# Fitting a minibinder to the sheet and helix of RsfS

The ribosomal silencing factor RsfS from Vitrella brassicaformis poses a mixed chemical problem. Its site combines charged side chains and exposed backbone with aromatic and aliphatic surface, so a binder has to cover greasy patches while replacing the water around nearby polar groups. All structures and binding changes here are computed predictions, not measurements.

Target sequence: MLPRKVRRELPKLIEETRQLELRRKEEEREADPVSHDPQVPTIYTIAEAGDLHKADGISAMRVKYCSDVTDFIVLMHGHSVPQNKAIANAIEDAMARKHGIEAKRRDGSVDGGWLVLDYGSILVNIMTPKKREYYNMEGHWRKQGSEPVPLAHVLRSDVREGYSTGRDVTYGGGNRQQPWEEEEVDPFWS

Starting binder: MKKEIYQVDLFISKNDEDYLIYIPAFDKDGELLFLVIMRVDGSKSPEEVLKAILKEIEKKEKELN

The two are predicted to dock like this:
């Protein structure tokens, strides 16, 4: 039986050691900003492919400092099982074409409401809205200290793209400013 | 107040290398208490996989409170 003093101090020592380890992990995370992670361009490929095939709610989180299972978790949802399969196909094609990367597995729930593409360091989860709400993966991982990957520049509809291919772009400008030709100048020329 | 597991779901996928396992756990009100994602070596038997799952659930349950 341990001496009474040792029994009293052992739980305290165990907790102090655990706190030191948590601080060390936090320092490592601070030294490794998400914006500099070499895998982020790969995350952009996944998000872009999903967006082009009408997946909604596309988000990505780096979890490598709060999980031993993977480095990134990507979430998105389509609105039917067939659409989710099409989204998964598009992501696999884009990953193969742009990065030469194949998924280690593609699998899903029996009812088809949840598909997983496992790239090892990246887990891509494609769900129906009901499954996504039920599992609440984003809420869970946010509480664990995950780091969001900014995706707005990849996912938003570019109004300027529509305008650059359509008939409503650049109606201003260009050469209008001389006092006297006016008209017309269509804003869009030049 | 003490949080208790009311329901656990399992999603298990196996390939030649490993098992990928998702384990969400919920309270009686249907709120997510935790989500475990784990890998188990593919050479493990189903019994060994189930033991690993139970061990991880017990660990998370202790951390819950």
């Amino acid at each position: 039986m341990l001496p009474r003093k040792v029994r009293r101090e052992l739980p305290k020592l165990i907790e102090e050691t655990r706190q030191l380890e948590l601080r060390r992990k936090e320092e490592e995370r601070e030294a490794d900003p998400v914006s500099h992670d070499p895998q982020v361009p790969t995350i952009y490929t996944i998000a872009e492919a999903g967006d082009l095939h009408k997946a909604d709610g596309i988000s990505a989180m780096r979890v490598k400092y709060c999980s031993d299972v993977t480095d990134f978790i990507v979430l998105m949802h389509g609105h039917s099982v067939p659409q989710n399969k099409a989204i998964a196909n598009a992501i696999e094609d884009a990953m193969a074409r742009k990065h030469g990367i194949e998924a280690k597995r593609r699998d899903g729930s029996v009812d088809g409401g949840w598909l997983v593409l496992d790239y090892g360091s990246i887990l891509v989860n494609i769900m129906t809205p009901k499954k996504r709400e039920y599992y609440n993966m984003e809420g869970h991982w946010r509480k664990q200290g995950s780091e969001p990957v900014p995706l707005a520049h990849v996912l938003r509809s570019d109004v300027r793209e529509g305008y650059s291919t359509g008939r409503d772009v650049t109606y201003g400008g260009g050469n209008r400013q001389q006092p006297w030709e006016e008209e017309e100048v269509d804003p869009f020329w030049s | 107040m003490k949080k208790e597991i009311y329901q656990v779901d399992l999603f298990i996928s196996k390939n030649d290398e490993d098992y990928l396992i998702y384990i969400p756990a919920f309270d009686k009100d249907g709120e997510l208490l935790f989500l475990v994602i784990m890998r188990v070596d593919g050479s493990k038997s189903p019994e060994e996989v189930l033991k690993a799952i139970l061990k991880e659930i017990e660990k998370k349950e202790k951390e819950l409170n």

The 65-residue binder lays three strands across the site. Each design mutates the best binder so far, called the template.

## The aromatic patch and the target's sheet

Introducing P24L into the binder raises its predicted affinity for the target. On the second strand, P24 rests against target Y135, whereas leucine also reaches W114, probably burying more aromatic surface. Binder Y22, I37 and R39 gain packing contacts too. This design becomes the template.

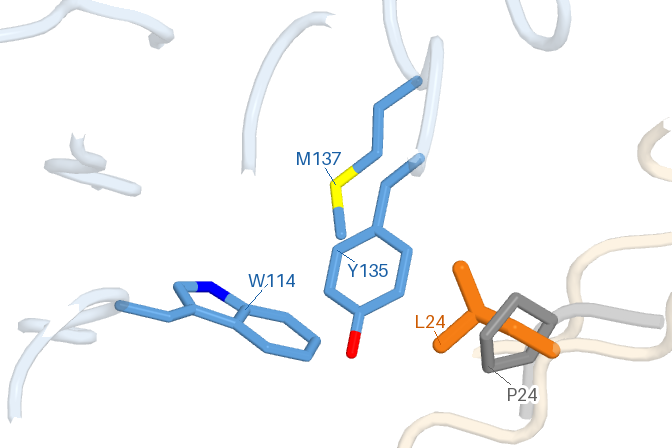
P24L beside target W114, Y135 and M137, with the old side chain gray, the new one orange and target residues blue. Here and below, any dashes link polar atoms that lie close in one sampled model; only those that persist from model to model count as bonds in the text.

Predicted affinity following R39G, with the template as reference, decreases. From the third strand, R39 forms a salt bridge with target D118 and hydrogen bonds to the backbone of V69 and G120. Glycine keeps none of these. They apparently outweigh any repulsion between arginine and the nearby target K104 and R105, and R39 stays.

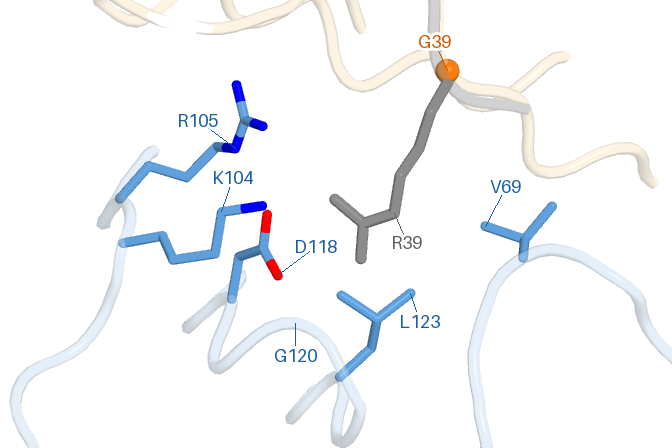
R39G with target V69, K104, R105, D118 and G120.

It would seem that F11V with Y22N leaves modelled affinity far lower. On the first strand, F11 covers target D107, G108, W114 and V116, but valine reaches only G108. On the second, Y22 meets target W114, V116 and M137 and hydrogen bonds to N125, while asparagine retains only W114. Removing both rings probably hollows out the interface, though their separate costs are unknown. The pair is discarded.

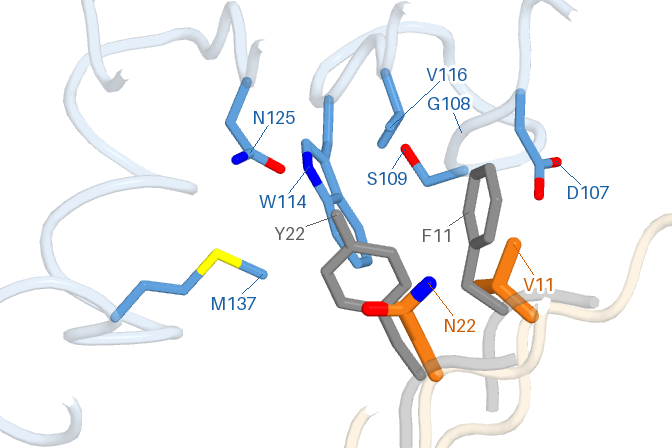
F11V and Y22N with target G108, W114, V116, N125 and M137.

## Around target R105

In this binder, Q7Y with S13P sharply reduces predicted binding. In the template's first strand, Q7 grazes target Y134, while S13 makes a backbone hydrogen bond to R105 and also bonds to D107. The variant cannot be placed reliably, so its contacts are unknown. Proline lacks an amide hydrogen and could disrupt strand pairing, but the tyrosine may share the blame. Neither is kept.

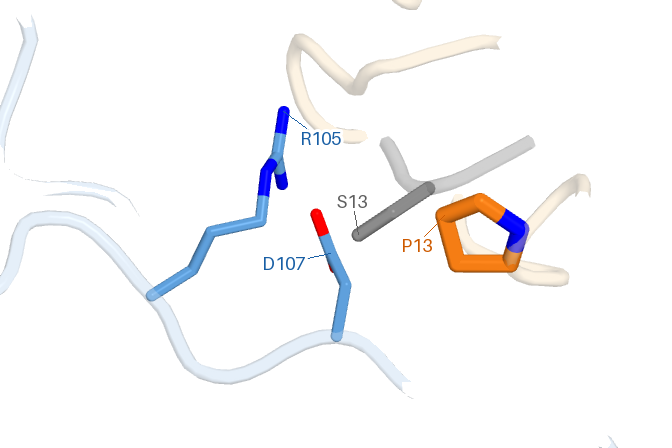
S13P beside target R105 and D107.

The Y19W variant is predicted to bind about as well as the template. Either ring at this second-strand position only brushes target R105, so the extra bulk seems to have little to engage. New contacts from binder Q7 and D9 to target Y134 and Y135 bring no evident benefit, and the template stands.

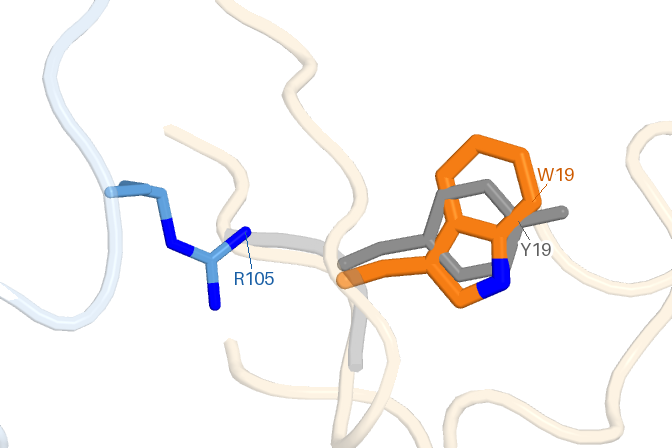
Y19W beside target R105.

Introducing L20A and L32G lowers computed affinity. On the second strand, L20 lies against target R105, D118 and L123, and alanine holds only R105. Charged side chains have hydrocarbon stems, which can make leucine a suitable neighbor. The loop residue L32 has only glancing contacts to lose, making position 20 the likelier cause, although this design cannot separate them. Both leucines stay.

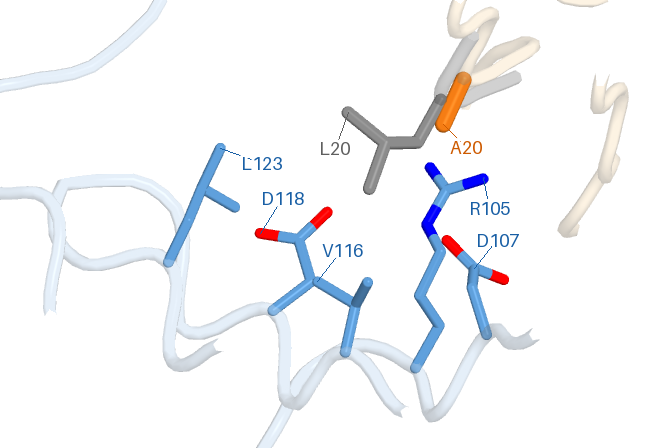
L20A with target R105, D118 and L123.

Modelled affinity following L20G alone decreases relative to the template. Glycine merely skims target R105 and D107. Binder E17 also loses its salt bridge to target K104, and binder Y22 switches its hydrogen bond from N125 to D107. Leucine thus appears both to fill space and to steady surrounding contacts, and it is retained.

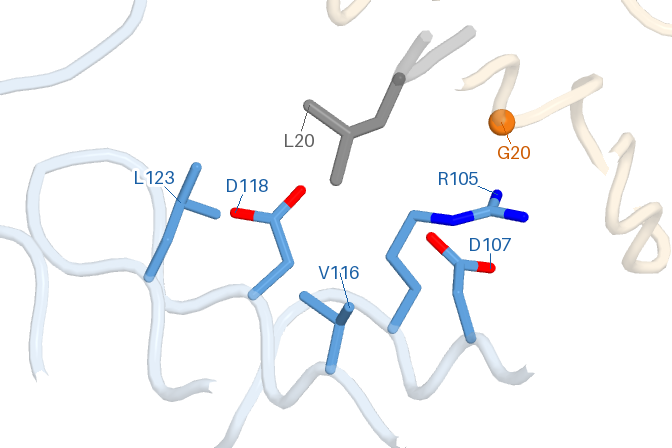
L20G with target R105, D107, D118 and L123.

## The binder's helix, loops and third strand

It would seem that E63K leaves predicted affinity higher. Neither glutamate nor lysine at this helix position touches the target consistently, so contacts do not explain the gain. K63 joins the template.

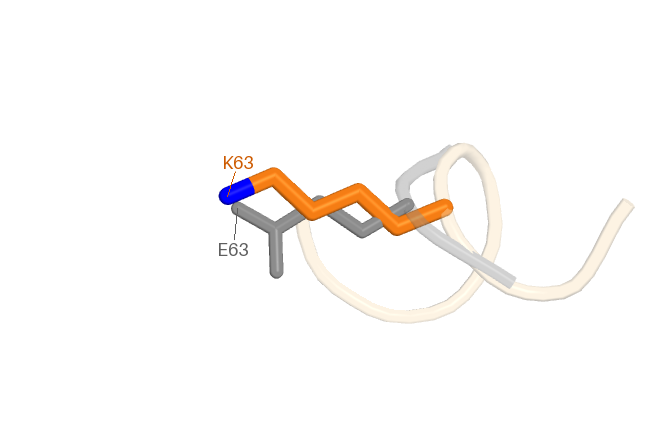
E63K, with no target residue close enough to be drawn.

In this binder, I37K greatly reduces expected binding. On the third strand, I37 nestles among target V69, L123 and W141, and the lysine variant has no dependable bound arrangement. Burying a charge among these nonpolar groups probably costs too much lost hydration. I37 stays.

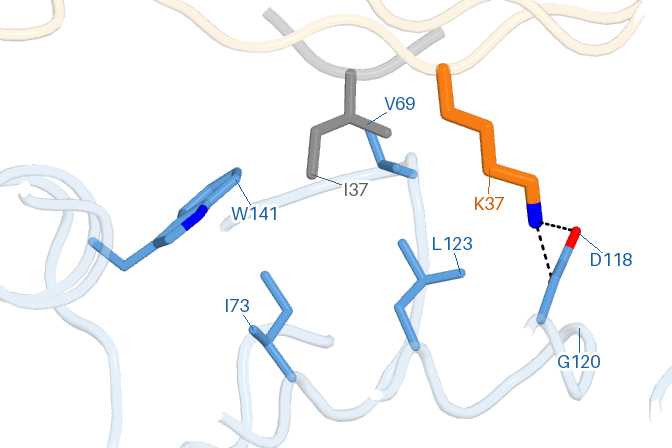
I37K with target V69, I73, L123 and W141.

The variant carrying N15T, D29N and L50M is predicted to bind better. In a binder loop, N15 hydrogen bonds to the backbone of target K104, whereas threonine leans against R105. Loop position 29 and helix position 50 make no lasting target contact before or after. No single mutation can be credited, and all three enter the template.

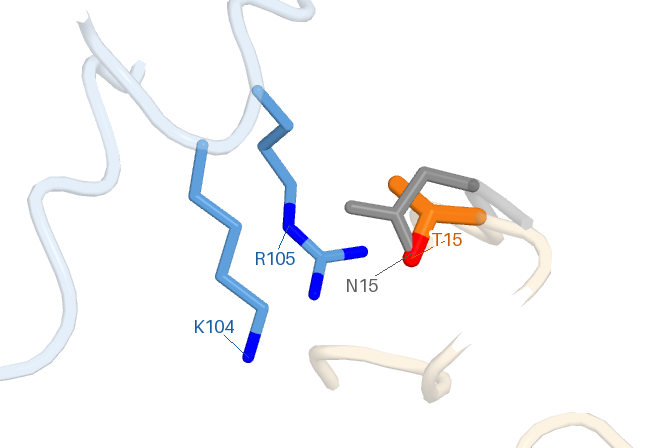
N15T beside target K104 and R105.

Introducing M1G, Y19W and L35M raises modelled affinity. On the third strand, M35 preserves leucine's packing against target M137 and H140 and its backbone hydrogen bond to H140, but loses W141. Binder position 1 remains out of steady contact, and W19 still just grazes target R105. Y19W alone was neutral on an earlier template, which hints at the other mutations or the combination, but the contacts offer no clear reason. All three are carried forward.

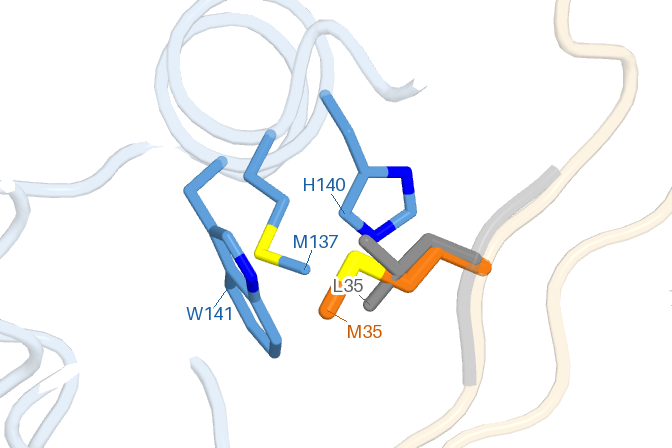
L35M with target M137, H140 and W141.

## The first strand and the surroundings of target D118

Computed affinity following D9I and E58K increases over the template. On the first strand, D9 touches and hydrogen bonds to target Y135. Isoleucine keeps the packing without the bond, while binder Q7 gains a hydrogen bond to target Y134. A nonpolar group may suit this aromatic patch better than a carboxylate, although E58K, on the helix and without steady contact, could also contribute. Both are adopted.

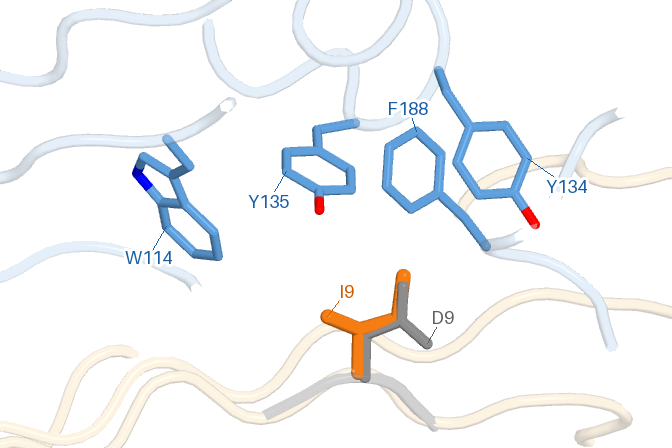
D9I with target W114, Y134 and Y135.

It would seem that F11Q leaves predicted affinity lower. Glutamine still meets target G108 and W114 and adds a hydrogen bond to the S109 backbone, but gives up D107 and V116. The new bond apparently cannot replace a broad, flat ring, a reading consistent with the earlier design containing F11V. F11 remains.

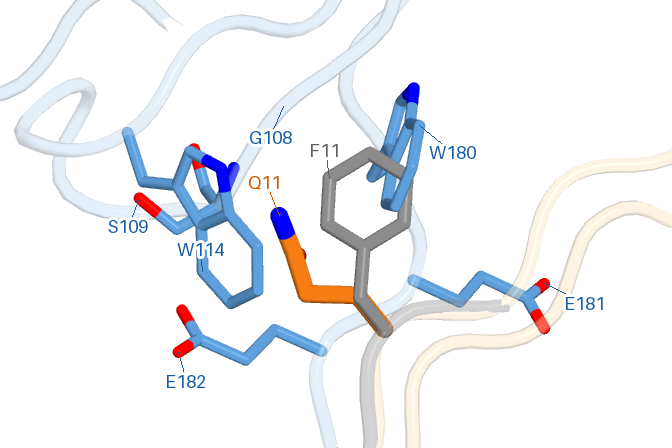
F11Q near target G108, S109 and W114, with the old binder laid onto the new pose.

In this binder, R39S strongly reduces modelled binding. Serine scarcely reaches target V69 and loses the D118 salt bridge and the bonds to the V69 and G120 backbone. As with glycine, the likely problem is the loss of arginine's reach and charged tip. The template is unchanged.

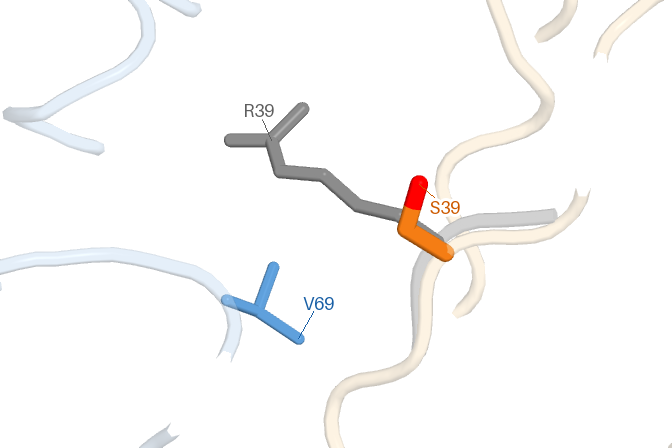
R39S near target V69, with the old binder laid onto the new pose.

The variant with L20E and R39H is expected to bind far worse. Its placement is too uncertain to read contacts from. In the template, both positions meet target D118, so glutamate may bring repulsion just as the shorter, mostly neutral histidine removes a compensating charge. Neither is adopted.

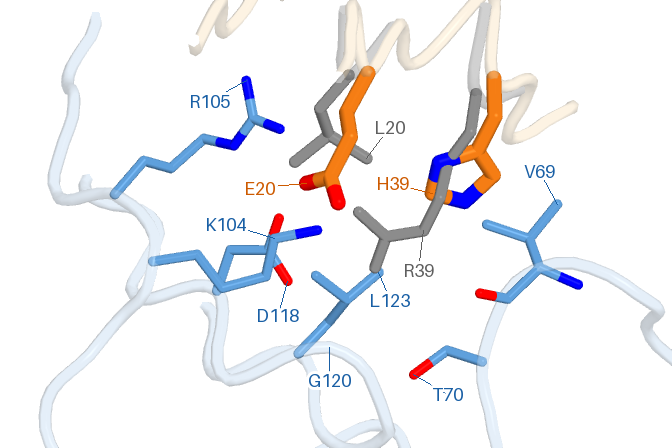
L20E and R39H near target V69, R105, D118 and L123, with the variant laid onto the earlier design's pose.

Introducing Q7R, F11Q and S13Q lowers predicted affinity by a wide margin. Along the first strand, R7 trades the hydrogen bond to target Y134 for contact with W180. Q11 again loses target D107 and V116, despite bonding to the W114 backbone. Q13 keeps the backbone bond to target R105 but loses serine's other hydrogen bonds to R105 and D107. F11Q is unfavorable alone, and the larger drop suggests an added cost from one or both partners. All three are dropped.

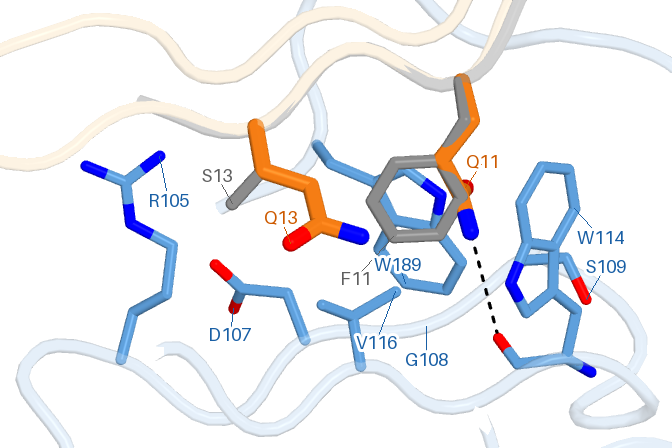
F11Q and S13Q near target R105, D107, W114 and V116, with the old binder laid onto the new pose.

## The whole interface

The best design is the template formed by adding D9I and E58K, which also carries M1G, N15T, Y19W, P24L, D29N, L35M, L50M and E63K. It is predicted to bind far better than the starting binder, with a confidently modelled interface.

Final sequence: GKKEIYQVILFISKTDEDWLIYILAFDKNGELLFMVIMRVDGSKSPEEVMKAILKEIKKKEKKLN

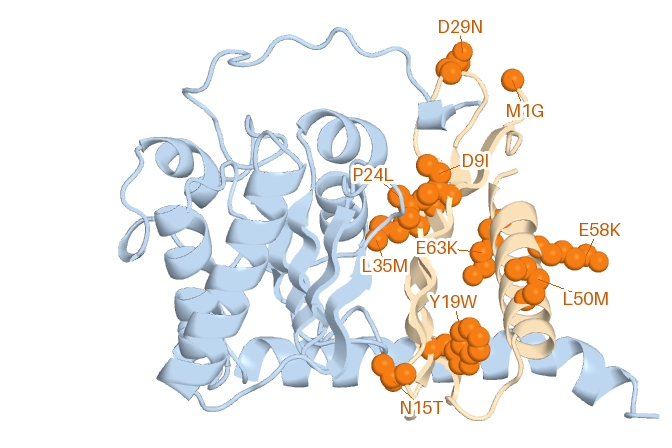
The final complex, with the target pale blue, the binder pale orange and side chains that differ from the start as orange spheres.

The predictions favor a binder with a well-filled hydrophobic center: aromatic F11 and Y22 over target W114 and V116, leucine at 24 against W114 and Y135, and aliphatic L20 and I37 around L123. Binder I9, F26 and M35 extend this cover over the target's helical residues, though their individual worth is untested.

Around that center, they favor polar groups of suitable length: arginine at 39 reaching target D118 and nearby backbone, and a small serine at 13 pairing with R105 and D107. Acidic binder E17 and D18, never varied, complement target K104 and R105. The predictions argue against shortening positions 20 or 39, trading the ring at 11 for a polar group, placing a charge at 37 and, less certainly, putting proline at 13.